Scientist: How does a nanobody grip exposed phenylalanines surrounded by charged side chains? That is the problem at this site on a Lentisphaerota 2'-5' RNA ligase.

Target: MEELIESPAYIVLDIPSPMAEWIKLVRQRFDEERSRLPAEITLTGSCGTGLISKGQSLREISALLDEAVKKIEPFSAEFGDVQRFENTDIYFLDVKDPEPFRNAHRIISESGIRFEPSPYPYRPHCTLKLRKPPKSVEEFFELFFLQAPKEPFTLNLLSVYSLPGPDSCELLYKSELGRS

Starting nanobody: EVQLQASGGGLVQAGGSLRLSCAASGRISDNYIMAWFRQAPGKEREFVTAIRWGSGKTSYTDSVKGRFTISRDNAKNTVYLEMNSLKPEDTAVYYCATDKLSLRGAASLVAKFKYWGQGTQVTVSS

Folding the sequences together gives this model.
């Protein structure tokens, strides 16, 4: 029996340890509601290519994804500065070199998986705070001038997540980047 | 240990411009924030603008955005505040301050800064 995706679903690059733990600590300070969520860098969903369209089978999506990731070599990444999306209360870490992310995004977008459209251009990022402004000038200052650890980290894993409800995030599939 | 010297204040007509300077003694670490605060008579000291020494990343309070510009000169160990389109409401003693920041906050933004310069008076007449 083939299982269809019926909840919002999206694709991300997994942030490895120890950077993942640092992201979760930052979220505990500035957006505790998100502190339980995985530390990840967006590939689809919020910008560029949108959510995975409903009614597709997980088996088919997984197979298409496994073929696509063969074309994406693992790569080294570094975070840039904290930024805010204009006219929002969304604070995120930018990446220093977006080109490997744009390449991965393009390959996934062209994989054959069906995606909803998004009105926003693709911008690789890791969200730190969502929906609520900082509670004070002090909190804004601490968040805006926050510096991520400068150590590079390797991106070699891609995950498909779903959000079946407002407080839950489920891992559906994981795929390893690179050629075999 | 850092010593700061603010200068460049004066009397100017509304709509005019001034440039403030804040010279620092010794080397400023890349992770330090250099900030300007101001205090009008009878009011609390308030944040105006800041710049991270190493990266040059800036922030401005809303009332000065588009009118004030903070910059730094690494060779002179100095931060500048270019103030344009000045209003009588900008009248205050302006202070520069510096510290490094961490994730753990203080009770107020003023309390987060350890090193302070002497103030320089800016007076904007109507």
């Amino acid at each position: 029996m083939e299982e269809l995706i019926e909840s919002p679903a999206y694709i991300v690059l997994d942030i490895p340890s120890p950077m993942a733990e640092w992201i979760k600590l930052v979220r505990q300070r500035f957006d505790e509601e998100r502190s339980r969520l995985p530390a990840e860098i967006t590939l689809t969903g919020s910008c560029g290519t949108g959510l995975i369209s409903k009614g597709q089978s997980l088996r088919e999506i997984s197979a298409l994804l496994d073929e696509a990731v063969k074309k994406i070599e693992p790569f080294s990444a570094e975070f840039g500065d904290v930024q805010r999306f204009e006219n929002t209360d969304i604070y995120f870490l930018d990446v220093k070199d977006p080109e490997p992310f744009r390449n991965a995004h393009r390959i996934i977008s062209e994989s054959g998986i069906r995606f909803e459209p998004s009105p926003y251009p693709y911008r690789p990022h890791c969200t730190l705070k969502l929906r609520k402004p900082p509670k004070s000038v002090e909190e804004f200052f601490e968040l805006f001038f926050l510096q991520a650890p400068k150590e590079p980290f390797t991106l070699n894993l891609l995950s498909v997540y779903s959000l079946p409800g407002p407080d839950s995030c489920e891992l559906l599939y994981k795929s390893e980047l690179g050629r075999s | 240990e850092v010593q700061l010297q603010a200068s460049g204040g004066g009397l100017v007509q509304a709509g005019g411009s001034l440039r403030l300077s804040c010279a620092a003694s010794g080397r400023i670490s890349d992770n330090y924030i250099m900030a300007w605060f101001r205090q009008a008579p009878g009011k609390e000291r308030e944040f105006v603008t800041a710049i991270r020494w190493g990266s040059g990343k800036t922030s401005y309070t809303d009332s000065v955005k588009g009118r004030f510009t903070i910059s730094r000169d690494n060779a002179k160990n100095t931060v500048y505040l270019e103030m344009n389109s000045l209003k009588p409401e900008d009248t205050a003693v302006y202070y520069c301050a510096t510290d490094k920041l961490s994730l753990r906050g203080a009770a107020s933004l003023v309390a987060k800064f350890k090193y302070w310069g002497q103030g320089t008076q800016v007076t904007v007449s109507s």

Colleague: It must cover the rings while accommodating their polar neighbours. All structures and binding changes here come from computation, not experiment. Numbering runs sequentially along each chain, without an antibody scheme. Initially, binder I33, F47, A50, L101, L109 and F113 surround the target's helical F141, while CDR2 covers target F144 and F145.

Scientist: The first round edits the binder from T to V at position 58, L to I at position 103 and L to Y at position 109. T58 grazes target F144 and F145; L103 meets target F30 and L146, its backbone bonding to R29; L109 lies against target E138 and F141. How would you characterise the effect?

Colleague: Unfavourable: predicted binding suffers. No reliable pose emerges. Tyrosine may crowd F141, but any of the edits could be responsible.

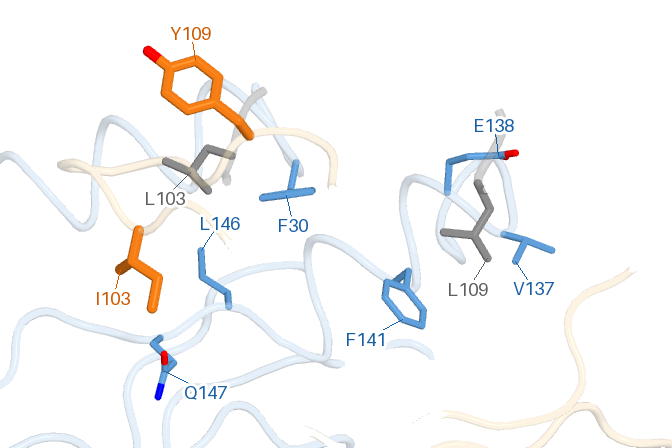
L to I at position 103 and L to Y at position 109, overlaid on the earlier pose (old side chains gray, new orange), with target residues including F30, E138 and F141 in blue. Each close-up shows one of several predicted models, with close polar atoms joined by dashes; a bond that most other predictions lack is treated as absent in the text.

Scientist: Say we engineer Y to E at position 32 and A to T at position 107, neither in steady contact with the target. Gain, loss or no real change?

Colleague: No real predicted change, so the baseline stays. E32 remains uninvolved, T107 brushes target E138, and binder L103 loses its backbone bond. Both positions seem peripheral.

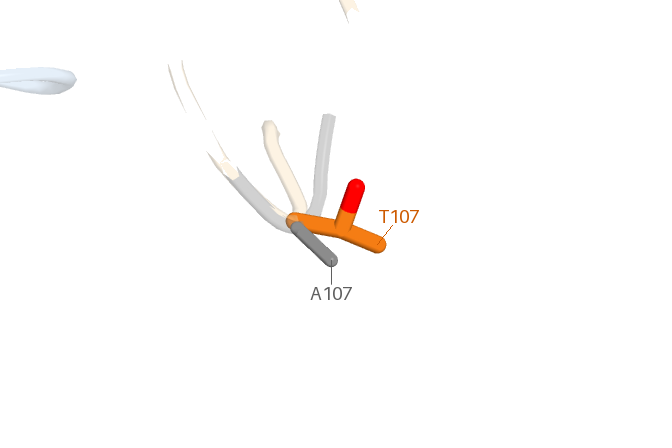
A to T at position 107, with no target residue close enough to draw.

Scientist: Take N to E at position 31, A to M at position 50 and A to V at position 107. N31 skims target Q147, A50 sits against target F141 and F145, and A107 has no steady partner. Is binding impaired?

Colleague: Yes, in the prediction, and the pose becomes uncertain. Methionine may not fit where alanine nestles against the rings, though that edit isn't isolated.

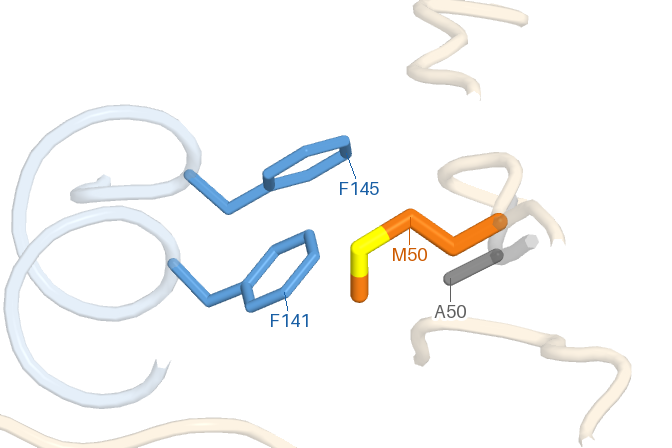
A to M at position 50, beside target F141 and F145.

Scientist: What is the effect of S to A at position 108 with L to Y at position 109? S108 grazes target E138; L109 covers E138 and F141.

Colleague: Modelled binding suffers, with no dependable pose. Both variants carrying Y109 fare worse, suggesting a poor fit for its bulky, hydroxyl-tipped ring.

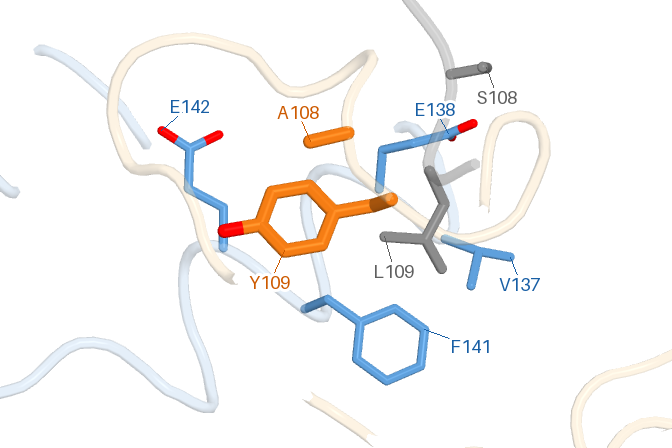
S to A at position 108 and L to Y at position 109, near target E138, F141 and E142.

Scientist: Suppose we make A to Y at position 107, which lacks steady contacts, and F to Y at position 113, which touches target F141. Gain or loss?

Colleague: A large predicted loss, without a trustworthy pose. Burying a hydroxyl against F141 could be costly, as could the bulk at 107.

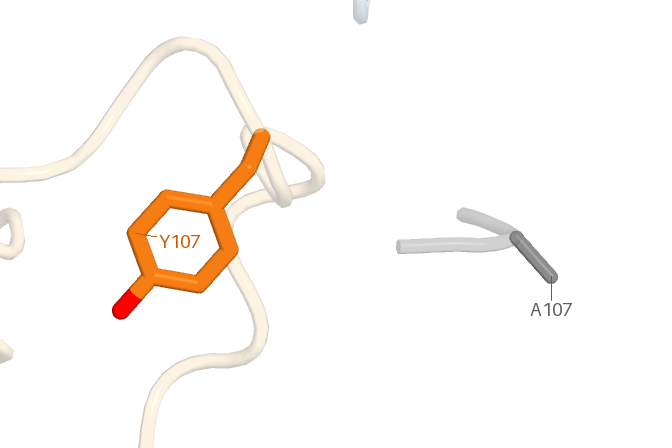
A to Y at position 107, overlaid on the earlier pose, with no target residue close enough to draw.

Scientist: Consider K to T at position 100, L to I at position 101 and K to M at position 112. K100 has no steady partner, L101 touches target F141, and K112 forms a salt bridge with target E142. Does binding weaken?

Colleague: Not at all; it's predicted to strengthen, and these edits enter the baseline. T100 makes no steady contact, I101 reaches F141 and E142, and M112 spreads across target E138, F141 and E142. Binder S55 gains a hydrogen bond to target D81, while L103 loses its backbone bond. Extra nonpolar coverage may outweigh the salt bridge, though the edits share the credit.

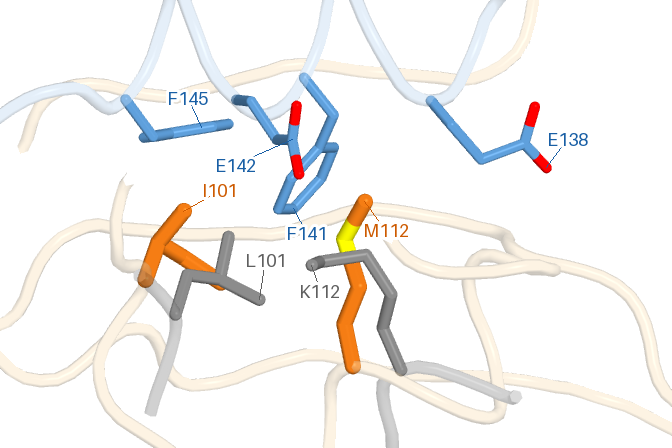
K to M at position 112 and L to I at position 101, beside target E138, F141, E142 and F145.

Scientist: How would you characterise N to D at position 31 alone? N31 just reaches target Q147.

Colleague: Favourable: computed binding improves, and D31 is kept. It has no steady target partner, so contacts don't explain the gain.

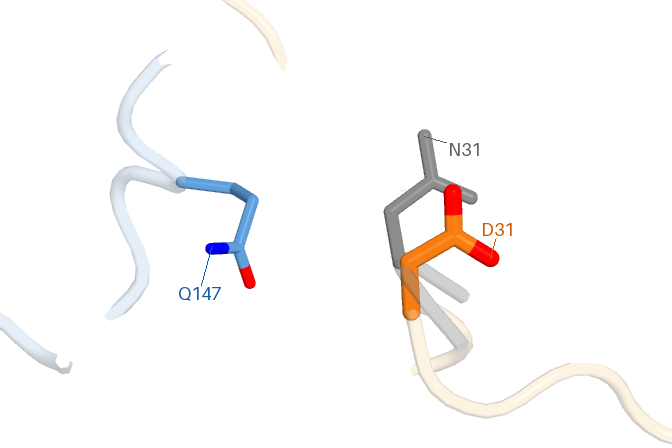
N to D at position 31, near target Q147.

Scientist: Say we introduce S to T at position 59 and S to F at position 108. S59 rests on target F144 and F145; S108 brushes target E138. Which way does binding go?

Colleague: A predicted loss. T59 additionally reaches target F140, while F108 still only brushes E138. The contacts offer no clear cause; leaving phenylalanine exposed might contribute.

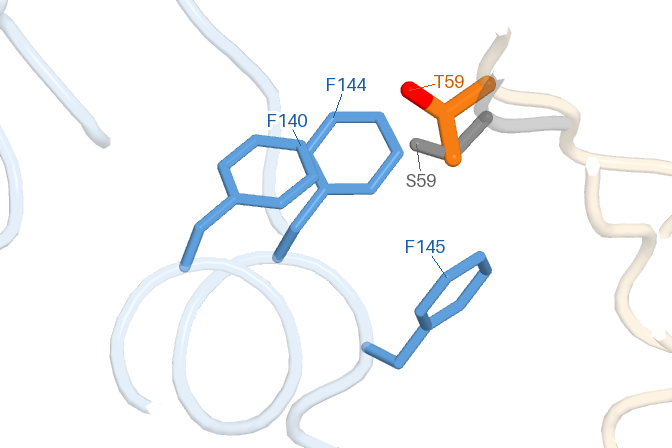
S to T at position 59, beside target F140, F144 and F145.

Scientist: This round brings I to R at position 101, A to G at position 106 and M to F at position 112. I101 touches target F141, A106's backbone bonds to target E142, and M112 spans target E138, F141 and E142. Is binding impaired?

Colleague: Yes, severely, by prediction. R101 and G106 lose steady contact, and F112 retains only F141. Arginine probably suits the ring poorly here, and glycine may loosen the loop.

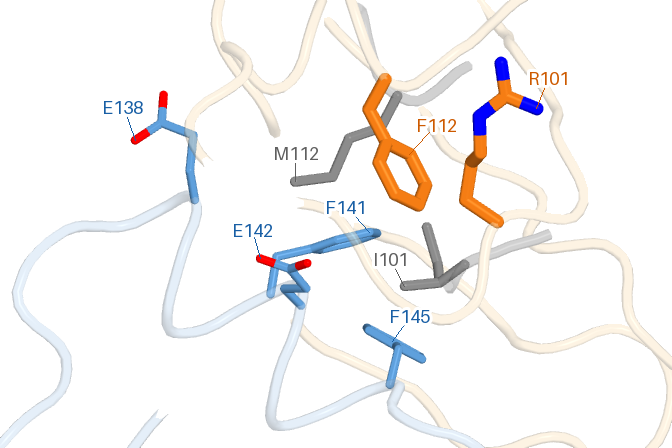
I to R at position 101 and M to F at position 112, near target E138, F141, E142 and F145.

Scientist: And the effect of R to Q at position 104, A to H at position 106 and M to R at position 112? R104 skims target R29 and E142; A106 and M112 hold the contacts just described.

Colleague: Expected binding suffers. R112 restores a salt bridge to E142, but leaves F141 and approaches the positive R29. Q104 only skims E142, while H106 and binder G105 lose their bonds to it. One salt bridge apparently cannot repay those costs.

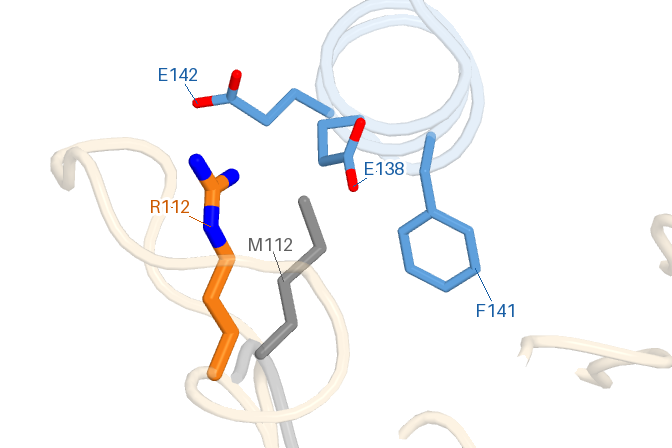
M to R at position 112, beside target E138, F141 and E142.

Scientist: Imagine S to A at position 55 and G to A at position 105. S55 hydrogen-bonds to target D81, and G105's backbone to target E142. Gain, loss or neither?

Colleague: Loss, the model predicts. Both bonds disappear, leaving A55 grazing D81 and A105 grazing target R29. Alanine lacks serine's hydroxyl and may disfavour the turn glycine allows.

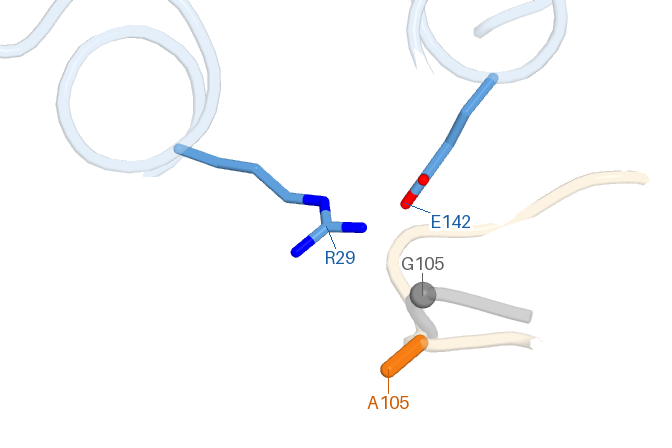
G to A at position 105, near target R29 and E142.

Scientist: Is binding hurt by L to Q at position 109 alone? L109 lies against target V137, E138 and F141.

Colleague: Yes, the predicted drop is large, and no convincing pose remains. Glutamine is similar in size, so its polar amide is the likely mismatch with this greasy patch.

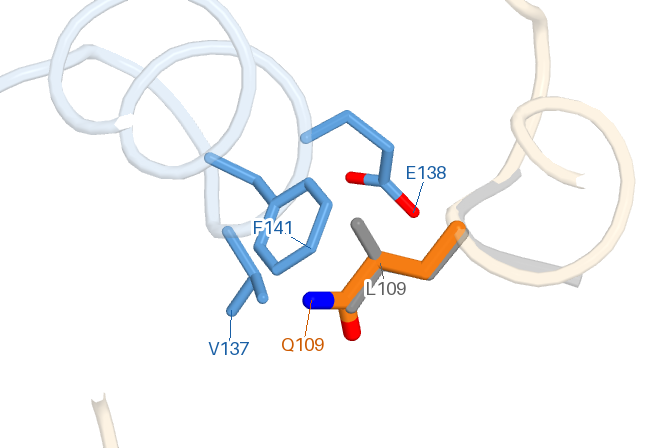
L to Q at position 109, beside target V137, E138 and F141.

Scientist: Characterise S to Y at position 102 with L to I at position 109. S102 brushes target E142, and L109 sits on that same patch.

Colleague: Favourable: predicted binding improves, and both join the baseline. I109 keeps E138 and F141, though not V137. Y102 and binder D31 settle against target Q147, while binder R52 hydrogen-bonds to Q147 and the backbone of target L146. A better-held target loop may explain it, but neither edit is isolated.

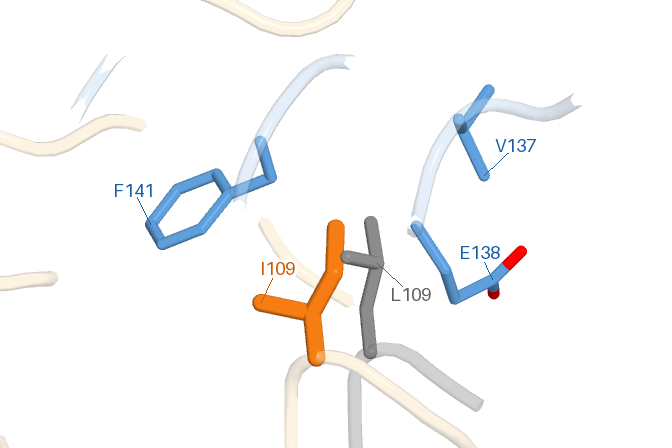
L to I at position 109, beside target V137, E138 and F141.

Scientist: Say we add D to T at position 99 and A to T at position 107. D99 has no steady partner; A107 grazes target E138. Any gain or loss?

Colleague: No real computed change, so neither is kept. Both threonines stay peripheral, and a new salt bridge from binder K57 to target D81 brings no evident benefit.

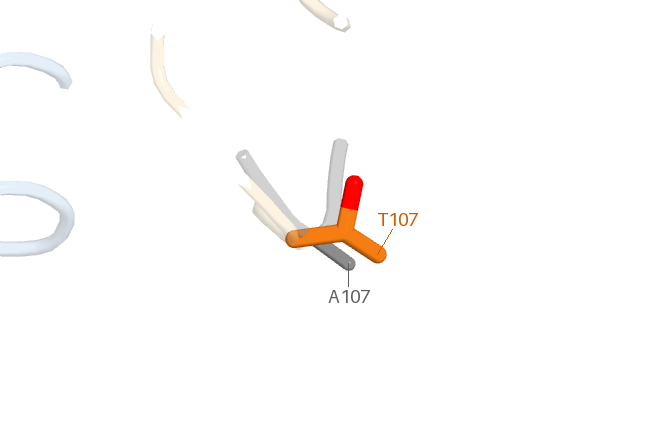
A to T at position 107, with no target residue near enough to show.

Scientist: Take I to V at position 101, L to Y at position 103 and I to M at position 109. I101 touches target F141, E142 and F145, bonding backbone to backbone with Q147. L103 meets target L25, V26, R29 and L146; I109 covers target E138 and F141. Is binding impaired?

Colleague: Yes, sharply, in the model. V101 loses F145 and the Q147 bond, Y103 trades L25 for F30, and M109 adds V137 and a backbone bond to E138. Binder T100 and Y102 leave Q147, and R52 releases L146. The shorter valine or larger tyrosine may shift CDR3 away from the target loop.

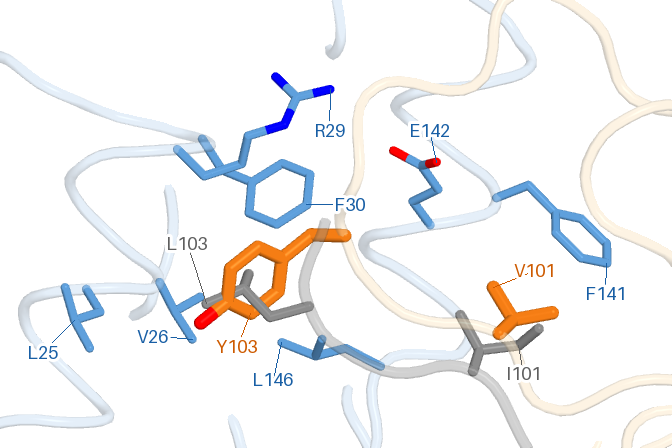
L to Y at position 103 and I to V at position 101, among target residues including L25, F30, F141 and L146.

Scientist: Which design comes out best?

Colleague: The baseline carrying D31, T100, I101, Y102, I109 and M112. Its predicted binding is far better than the start's, with moderate confidence in the interface.

Final nanobody: EVQLQASGGGLVQAGGSLRLSCAASGRISDDYIMAWFRQAPGKEREFVTAIRWGSGKTSYTDSVKGRFTISRDNAKNTVYLEMNSLKPEDTAVYYCATDTIYLRGAASIVAMFKYWGQGTQVTVSS

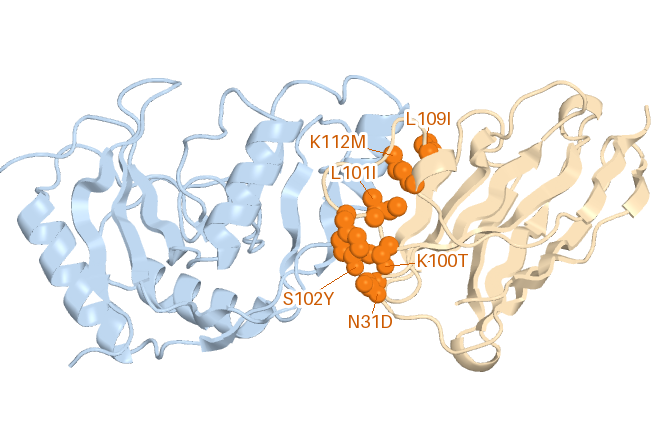
The final complex, target pale blue and binder pale orange, with side chains that differ from the start as orange spheres.

Scientist: So what does this target want?

Colleague: The predictions favour nonpolar coverage of target F141 and F145: isoleucine at binder position 101, leucine or isoleucine at 109, methionine at 112, F113 and a small A50. Binder L103 covers the patch around target L25 and L146. Around that core, they favour binder R52, S55 and K57 bonding to target D81 and nearby backbone, binder G105 bonding to target E142, and binder Y102 against target Q147. Aspartate at binder position 31 helps for unclear reasons. Avoid glutamine at 109 and, more tentatively since those edits come in groups, added bulk or charge against the rings.